# Side-chain changes in a minibinder against a YdhG-like protein

The target was a bacterial YdhG-like domain-containing protein. Its site consisted largely of strands and loops, with a mixture of aromatic, aliphatic and charged side chains.

Target sequence: MKKTAKKVDKKTVKKSSSTPTSNPKAVDARIKELNDWRGGTLSQMRSLIKQTVPEVTEDVKWGNVPVWYCDGIICTGESYKSVVKLTFANGAKLKDPTKIFNSSLEGNTRRAIDIKEGEKVNEAAFKALINAAVALNRSK

Starting binder, 67 residues: QNYAGYTLVRVENMSMDVEMARLAARRRGLLTRRVRRRLDRAEQHLMRIRAAVIARFGEHSYSDNDQ

The predicted pose of the binder on its target:
């Protein structure tokens, strides 16, 4: 039985000109460069993002900061000595009923998740935030 | 001293704003060569500030109270 030519959504007709070219090797390199618990944390969070949004694009910006995109910025992944910080560009507009955001709470636009060594992030809540961020990017 | 982490977060926020501006302009067809060059220069300045703060105070100075 041969496949039937089914039309996907309208996106297959348009170029993804509004989306940066994905650069997964740069993100791989940053994770390796960290070579400690922060690299493991970034790798875990990256995996959750990619599971949630298979079409996500990723790059490393500003020297060494991973950034994830889907029709706009979703979040960044900055590494500091004692935390990995995931900053959501429009986090203040996202519902966060479990209060997974724990940083940048006073800002008008951004919210962040600071993750310390050994801390676990509620995966379902994180995936819900990722989906909400993508939905917000896709709205006009 | 304790403000190094605060400064780095601020610089990242500005860098993110420049990137968001680039994406918005591209989506609207307004990312002319001149606008792109100006956004690229802004990004370069922010990267230099980030590097200078890290060099002077190190990433090691970041604390949990970084806002």

The binder's first helix lay across target residues Y69, I73, T76, T87, A89 and R110. Both binder helices touched the target's W62, and the C-terminal loop reached its Y80 and V83. All structures and binding outcomes were computed, not measured. Each round made one change to the template, the best binder up to that point.

## Round 1: H to T at position 60

In the binder's C-terminal loop, H60 only grazed the target's K81. Following the change to T, the complex showed essentially unchanged predicted binding, and the template was kept. T60 formed a backbone-to-backbone hydrogen bond with K81, which apparently added little.

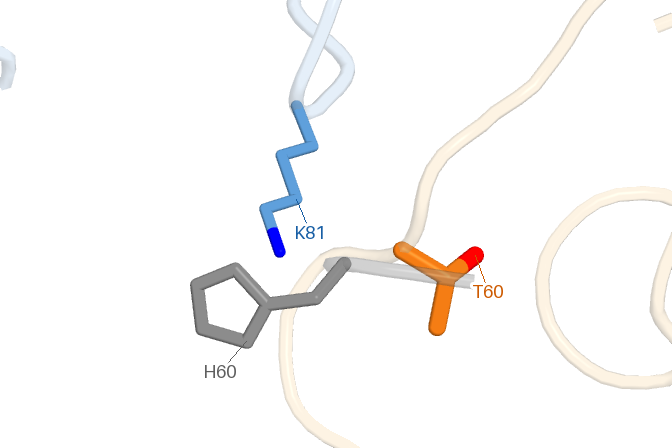
H to T at position 60, with the old side chain in gray, the new one in orange and target K81 in blue. These views use one predicted model apiece and draw its polar contacts as dashes; the text follows the consensus of the predictions, so the two can differ.

## Round 2: S to Y at position 15

S15, in the binder's first helix, rested against the target's W62. Its replacement by Y was predicted to be a loss for binding and was discarded. Y15 still touched W62, and binder E19 and L23 gained contacts with target W62 and I73, respectively. However, binder E43 lost its salt bridge to target K61 and its hydrogen bond to W62. The bulky ring may have crowded this part of the interface.

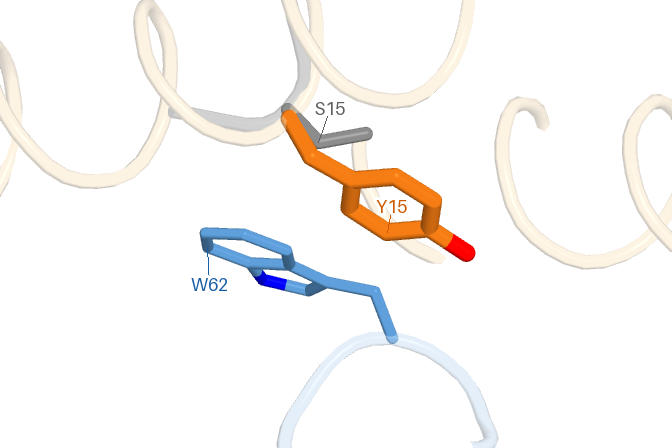
S to Y at position 15, with target W62.

## Round 3: N to Y at position 13

The binder's N13, also in the first helix, lay against target R110 and hydrogen-bonded to it. Binding was computed for the Y variant, and the result was near parity with the template, which was retained. Y13 kept contact with R110, including a backbone hydrogen bond, touched target T87 and hydrogen-bonded to target S104. The wider footprint brought no evident advantage.

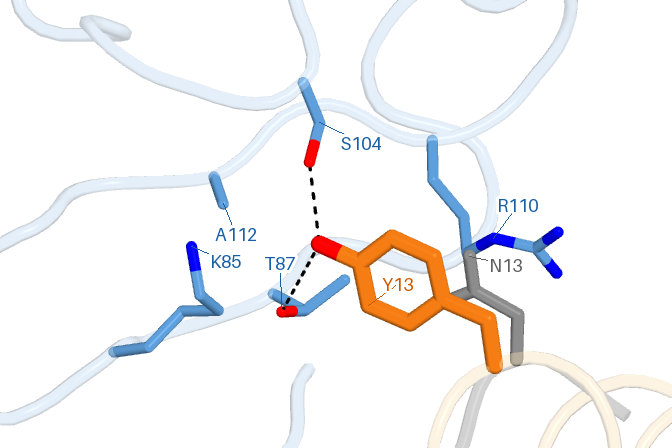
N to Y at position 13, with target T87, S104 and R110.

## Round 4: L to A at position 23

Further along the first helix, L23 sat against the target's P20, Y69 and G72. After the change to A, the complex showed severely impaired predicted binding, so L23 stayed. A23 made only faint contact with G72, and binder E19 no longer touched target I73. Shortening the side chain probably left a hydrophobic gap that new contacts elsewhere could not offset.

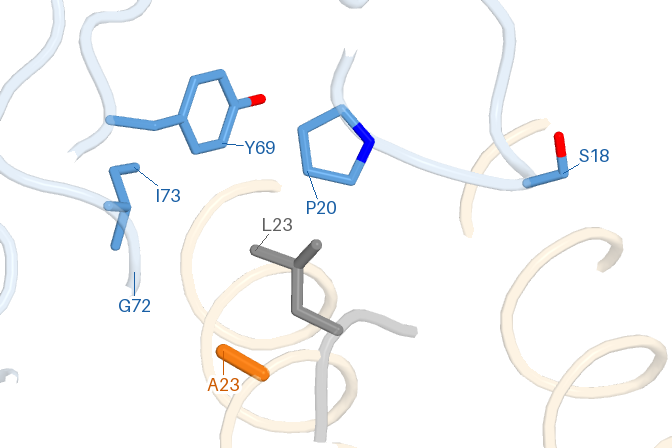
L to A at position 23, with target P20, Y69, G72 and I73.

## Round 5: M to D at position 16

M16 extended from the first helix onto the target's T76, T87, A89 and R110. In the model, the change to D was a loss for binding, and it was not adopted. D16 formed a salt bridge with R110, but the methionine's packing was gone and the binder took a different pose. A short, charged side chain was probably ill suited to this mostly uncharged patch.

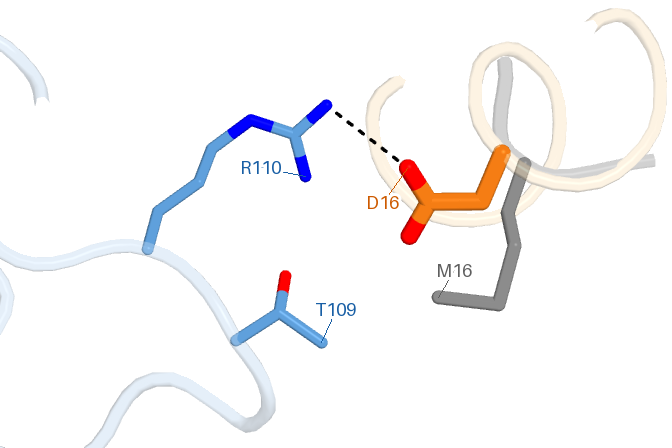
M to D at position 16, with target T109 and R110 and the old binder superimposed on the new pose.

## Round 6: E to D at position 19

The first-helix residue E19 formed a salt bridge with target K61, hydrogen-bonded to Y69 and lay against Y69 and I73. When binding was modelled for the D variant, the result was a large loss relative to the template, and E19 was kept. D19 still bonded to K61 and Y69, but in a different pose, without the I73 contact and close to the target's negatively charged D59. The shorter side chain may have reached its partners only at the cost of repositioning and charge repulsion.

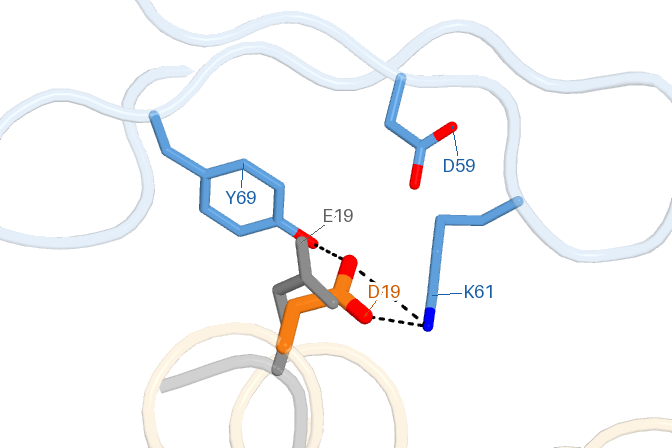
E to D at position 19, with target D59, K61 and Y69 and the old binder superimposed on the new pose.

## Round 7: R to D at position 27

R27, late in the first helix, hydrogen-bonded to the backbone of target D71. Following the change to D, predicted binding was impaired, and the template stood. D27 found no stable partner, the pose shifted, and binder Y62 lost contact with target V83. The likely reason was that aspartate had neither the reach nor the hydrogen-bond donors of arginine.

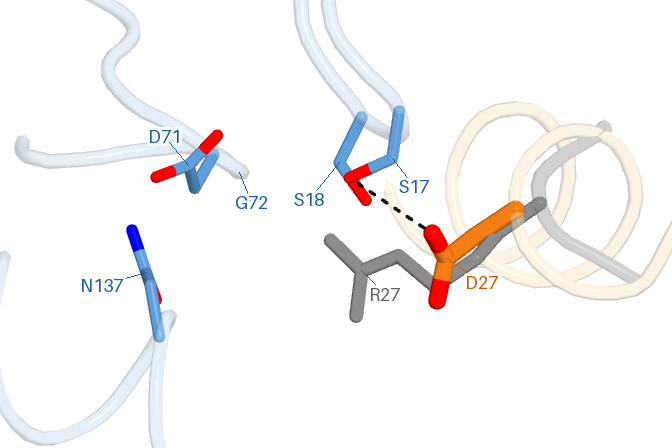
R to D at position 27, with target D71, G72 and N137.

## Round 8: Y to K at position 62

In the binder's loop, Y62 leaned on the target's Y80 and V83. The change to K made little difference to predicted binding and was not carried forward. K62 merely brushed target Y80, K81 and S82, suggesting that the aromatic packing had contributed little in this template.

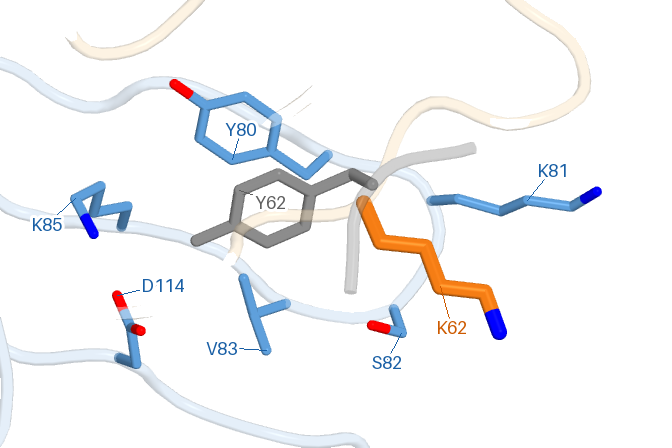
Y to K at position 62, with target Y80, K81, S82 and V83.

## Round 9: S to L at position 15

The template still held S15 against the target's W62. Binding was computed for the L variant, and the result was a gain, making it the new template. L15 lay against W62, while binder E12 gained contact with target Y80 and binder L23 with target I73. The latter contact had also appeared with Y15, so it could not alone explain the gain. Leucine probably offered the tryptophan more nonpolar surface than serine did, without the bulk of tyrosine.

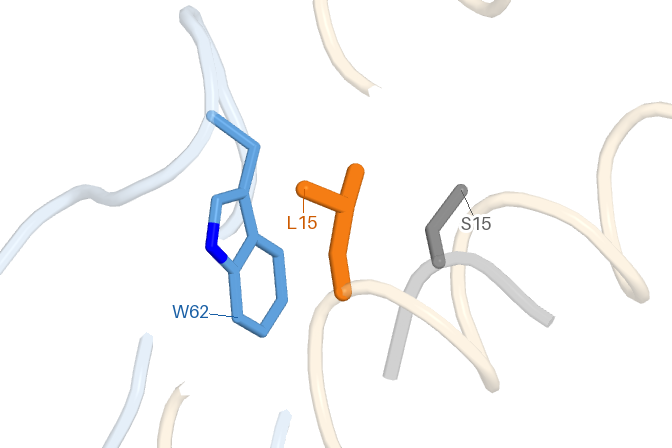
S to L at position 15, with target W62.

## Round 10: H to T at position 60

In the L15 template, loop residue H60 hydrogen-bonded to target R38 and rested on K81. With T in its place, the complex showed about the same predicted binding, and H60 remained. T60 touched K81 but made no bond to R38, which therefore seemed dispensable.

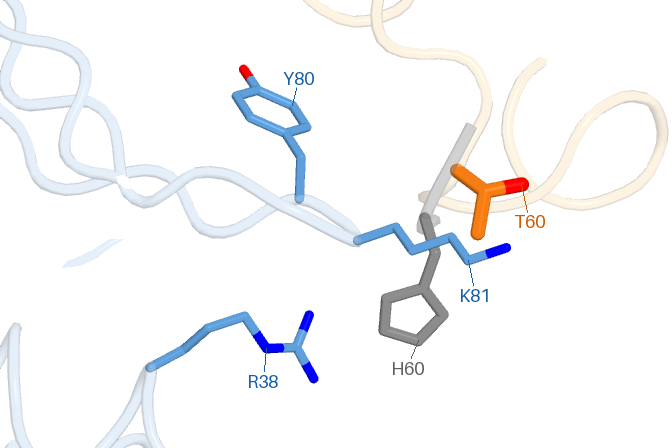
H to T at position 60, with target R38, Y80 and K81.

## Round 11: F to D at position 57

F57, in the binder's second helix, had no persistent contact with the target. Its change to D was a predicted gain for binding and joined L15 in the template.

D57 also made no lasting contact, but other residues adjusted. Binder M16 reached target W62, and binder H60 met target Y80 and hydrogen-bonded to the backbone of S79. Binder E12 and E43 lost their packing against target Y80 and W62, respectively. The benefit was presumably indirect, perhaps through repositioning of the adjoining loop, although the contacts did not establish a cause.

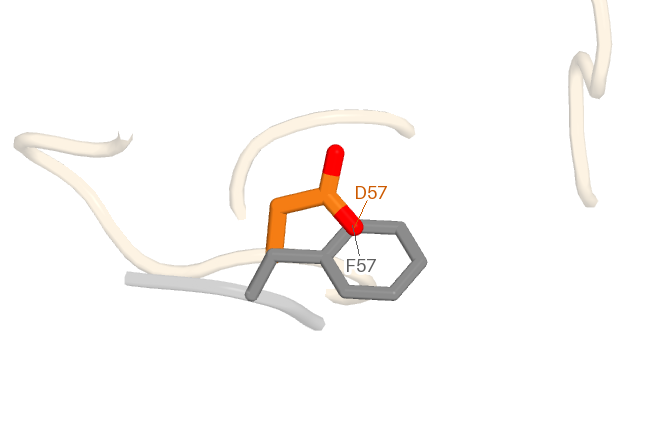
F to D at position 57, with no target residue near enough to be drawn.

## Round 12: S to D at position 61

The binder's loop residue S61 lightly touched target Y80. Modelling of the D variant gave a loss of binding relative to the template, and it was set aside. D61 hydrogen-bonded to target S82, and binder D66 to target S104. Meanwhile, binder H60 lost its contacts with target S79 and Y80, and binder Y62 left target V83. The new bonds appeared to come at the expense of a better loop arrangement.

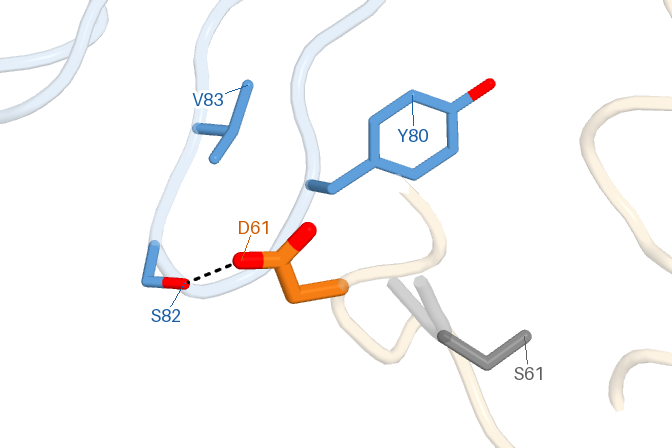
S to D at position 61, with target Y80, S82 and V83 and the old binder superimposed on the new pose.

## Round 13: Q to T at position 67

The binder's C-terminal Q67 skimmed the target's S103, S104 and D114. Following the change to T, predicted binding was largely unchanged, and the template was kept. T67 made a main-chain hydrogen bond with the backbone of S104, perhaps of little value at a potentially mobile chain end.

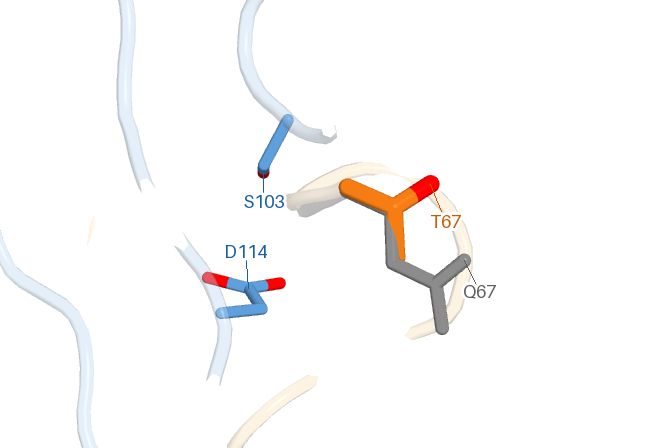
Q to T at position 67, with target S103 and D114.

## Round 14: R to Q at position 26

R26, in the first helix, lay against target S18. The change to Q was roughly neutral for computed binding and was not adopted. Q26 preserved the contact, which suggested that a positive charge was not needed there.

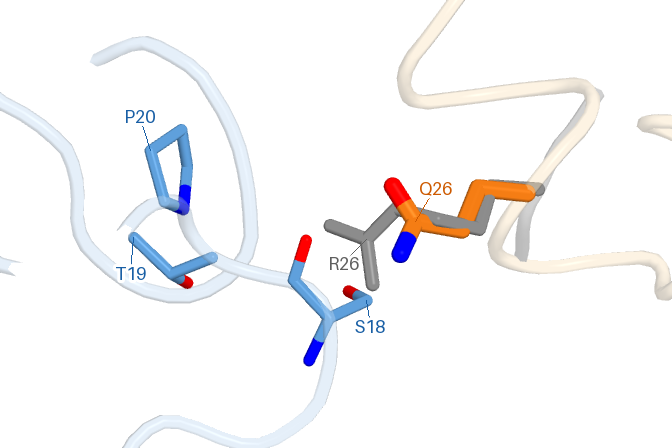
R to Q at position 26, with target S18, T19 and P20.

## Round 15: R to V at position 36

In the second helix, R36 had no consistent partner on the target. Binding was predicted for the V variant, and the result was approximate parity with the template, so R36 stayed. V36 likewise made no stable contact, as expected of a position outside the interface.

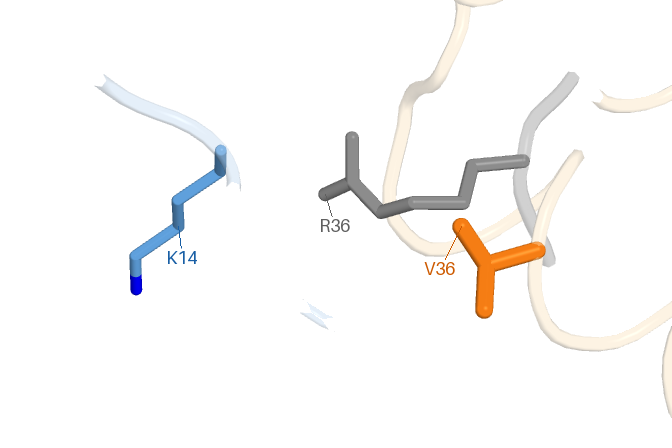
R to V at position 36, with target K14.

## Round 16: E to I at position 59

E59, in the binder's loop, hydrogen-bonded to target N64. After the change to I, the complex showed impaired predicted binding, and E59 was retained. I59 did not engage the target, and the pose shifted. Binder M16 and R27 lost contact with target W62 and K140, respectively, and binder H60 lost its bond to target S79. The hydrogen bond to N64, which an isoleucine side chain could not make, may have helped to orient the binder.

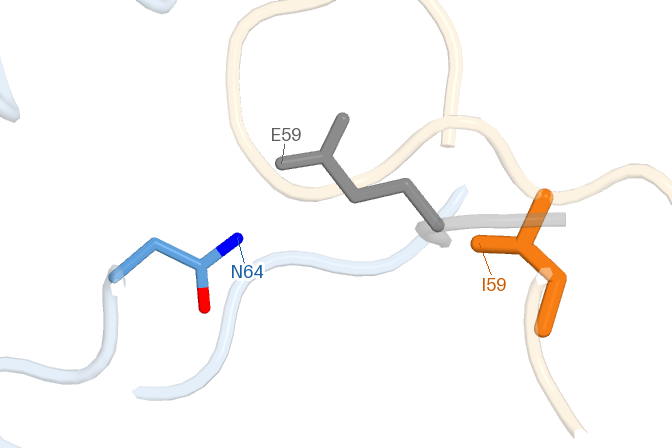
E to I at position 59, with target N64.

## The resulting design: S to L at position 15 and F to D at position 57

The best design carried these two changes. It was predicted to bind better than the starting binder, and its interface was modelled with confidence.

Final sequence: QNYAGYTLVRVENMLMDVEMARLAARRRGLLTRRVRRRLDRAEQHLMRIRAAVIARDGEHSYSDNDQ

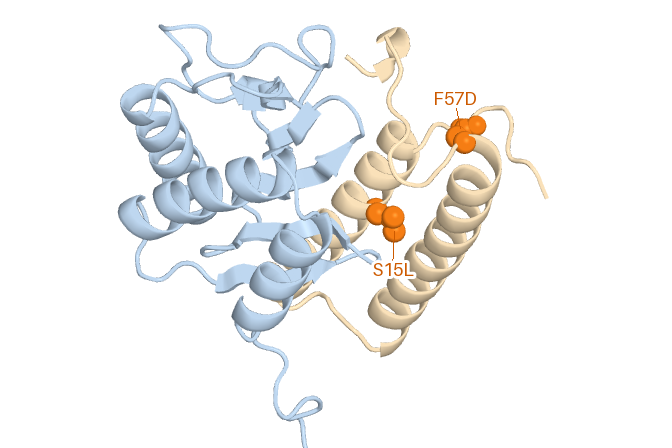
The whole final complex, with the target in pale blue, the binder in pale orange and the changed side chains, L15 and D57, as orange spheres.

## What the predictions favored

The first helix carried the core of the modelled interface. The predictions favored sizeable nonpolar side chains there: L15 against target W62, M16 over target T76, T87 and A89, and L23 against target Y69, G72 and I73. They also favored polar side chains with sufficient reach, namely E19 to target Y69, R27 to the backbone of target D71 and, from the loop, E59 to target N64. Away from direct contact, D was preferred to F at position 57. Binder positions 13, 26, 36, 60, 62 and 67 tolerated the replacements tried, and extra hydrogen bonds alone did not ensure a gain.

The changes most strongly disfavored were shortening the binder's L23 or E19. The predictions also argued against aspartate at positions 16, 27 and 61, isoleucine at position 59, and a ring as bulky as tyrosine at position 15.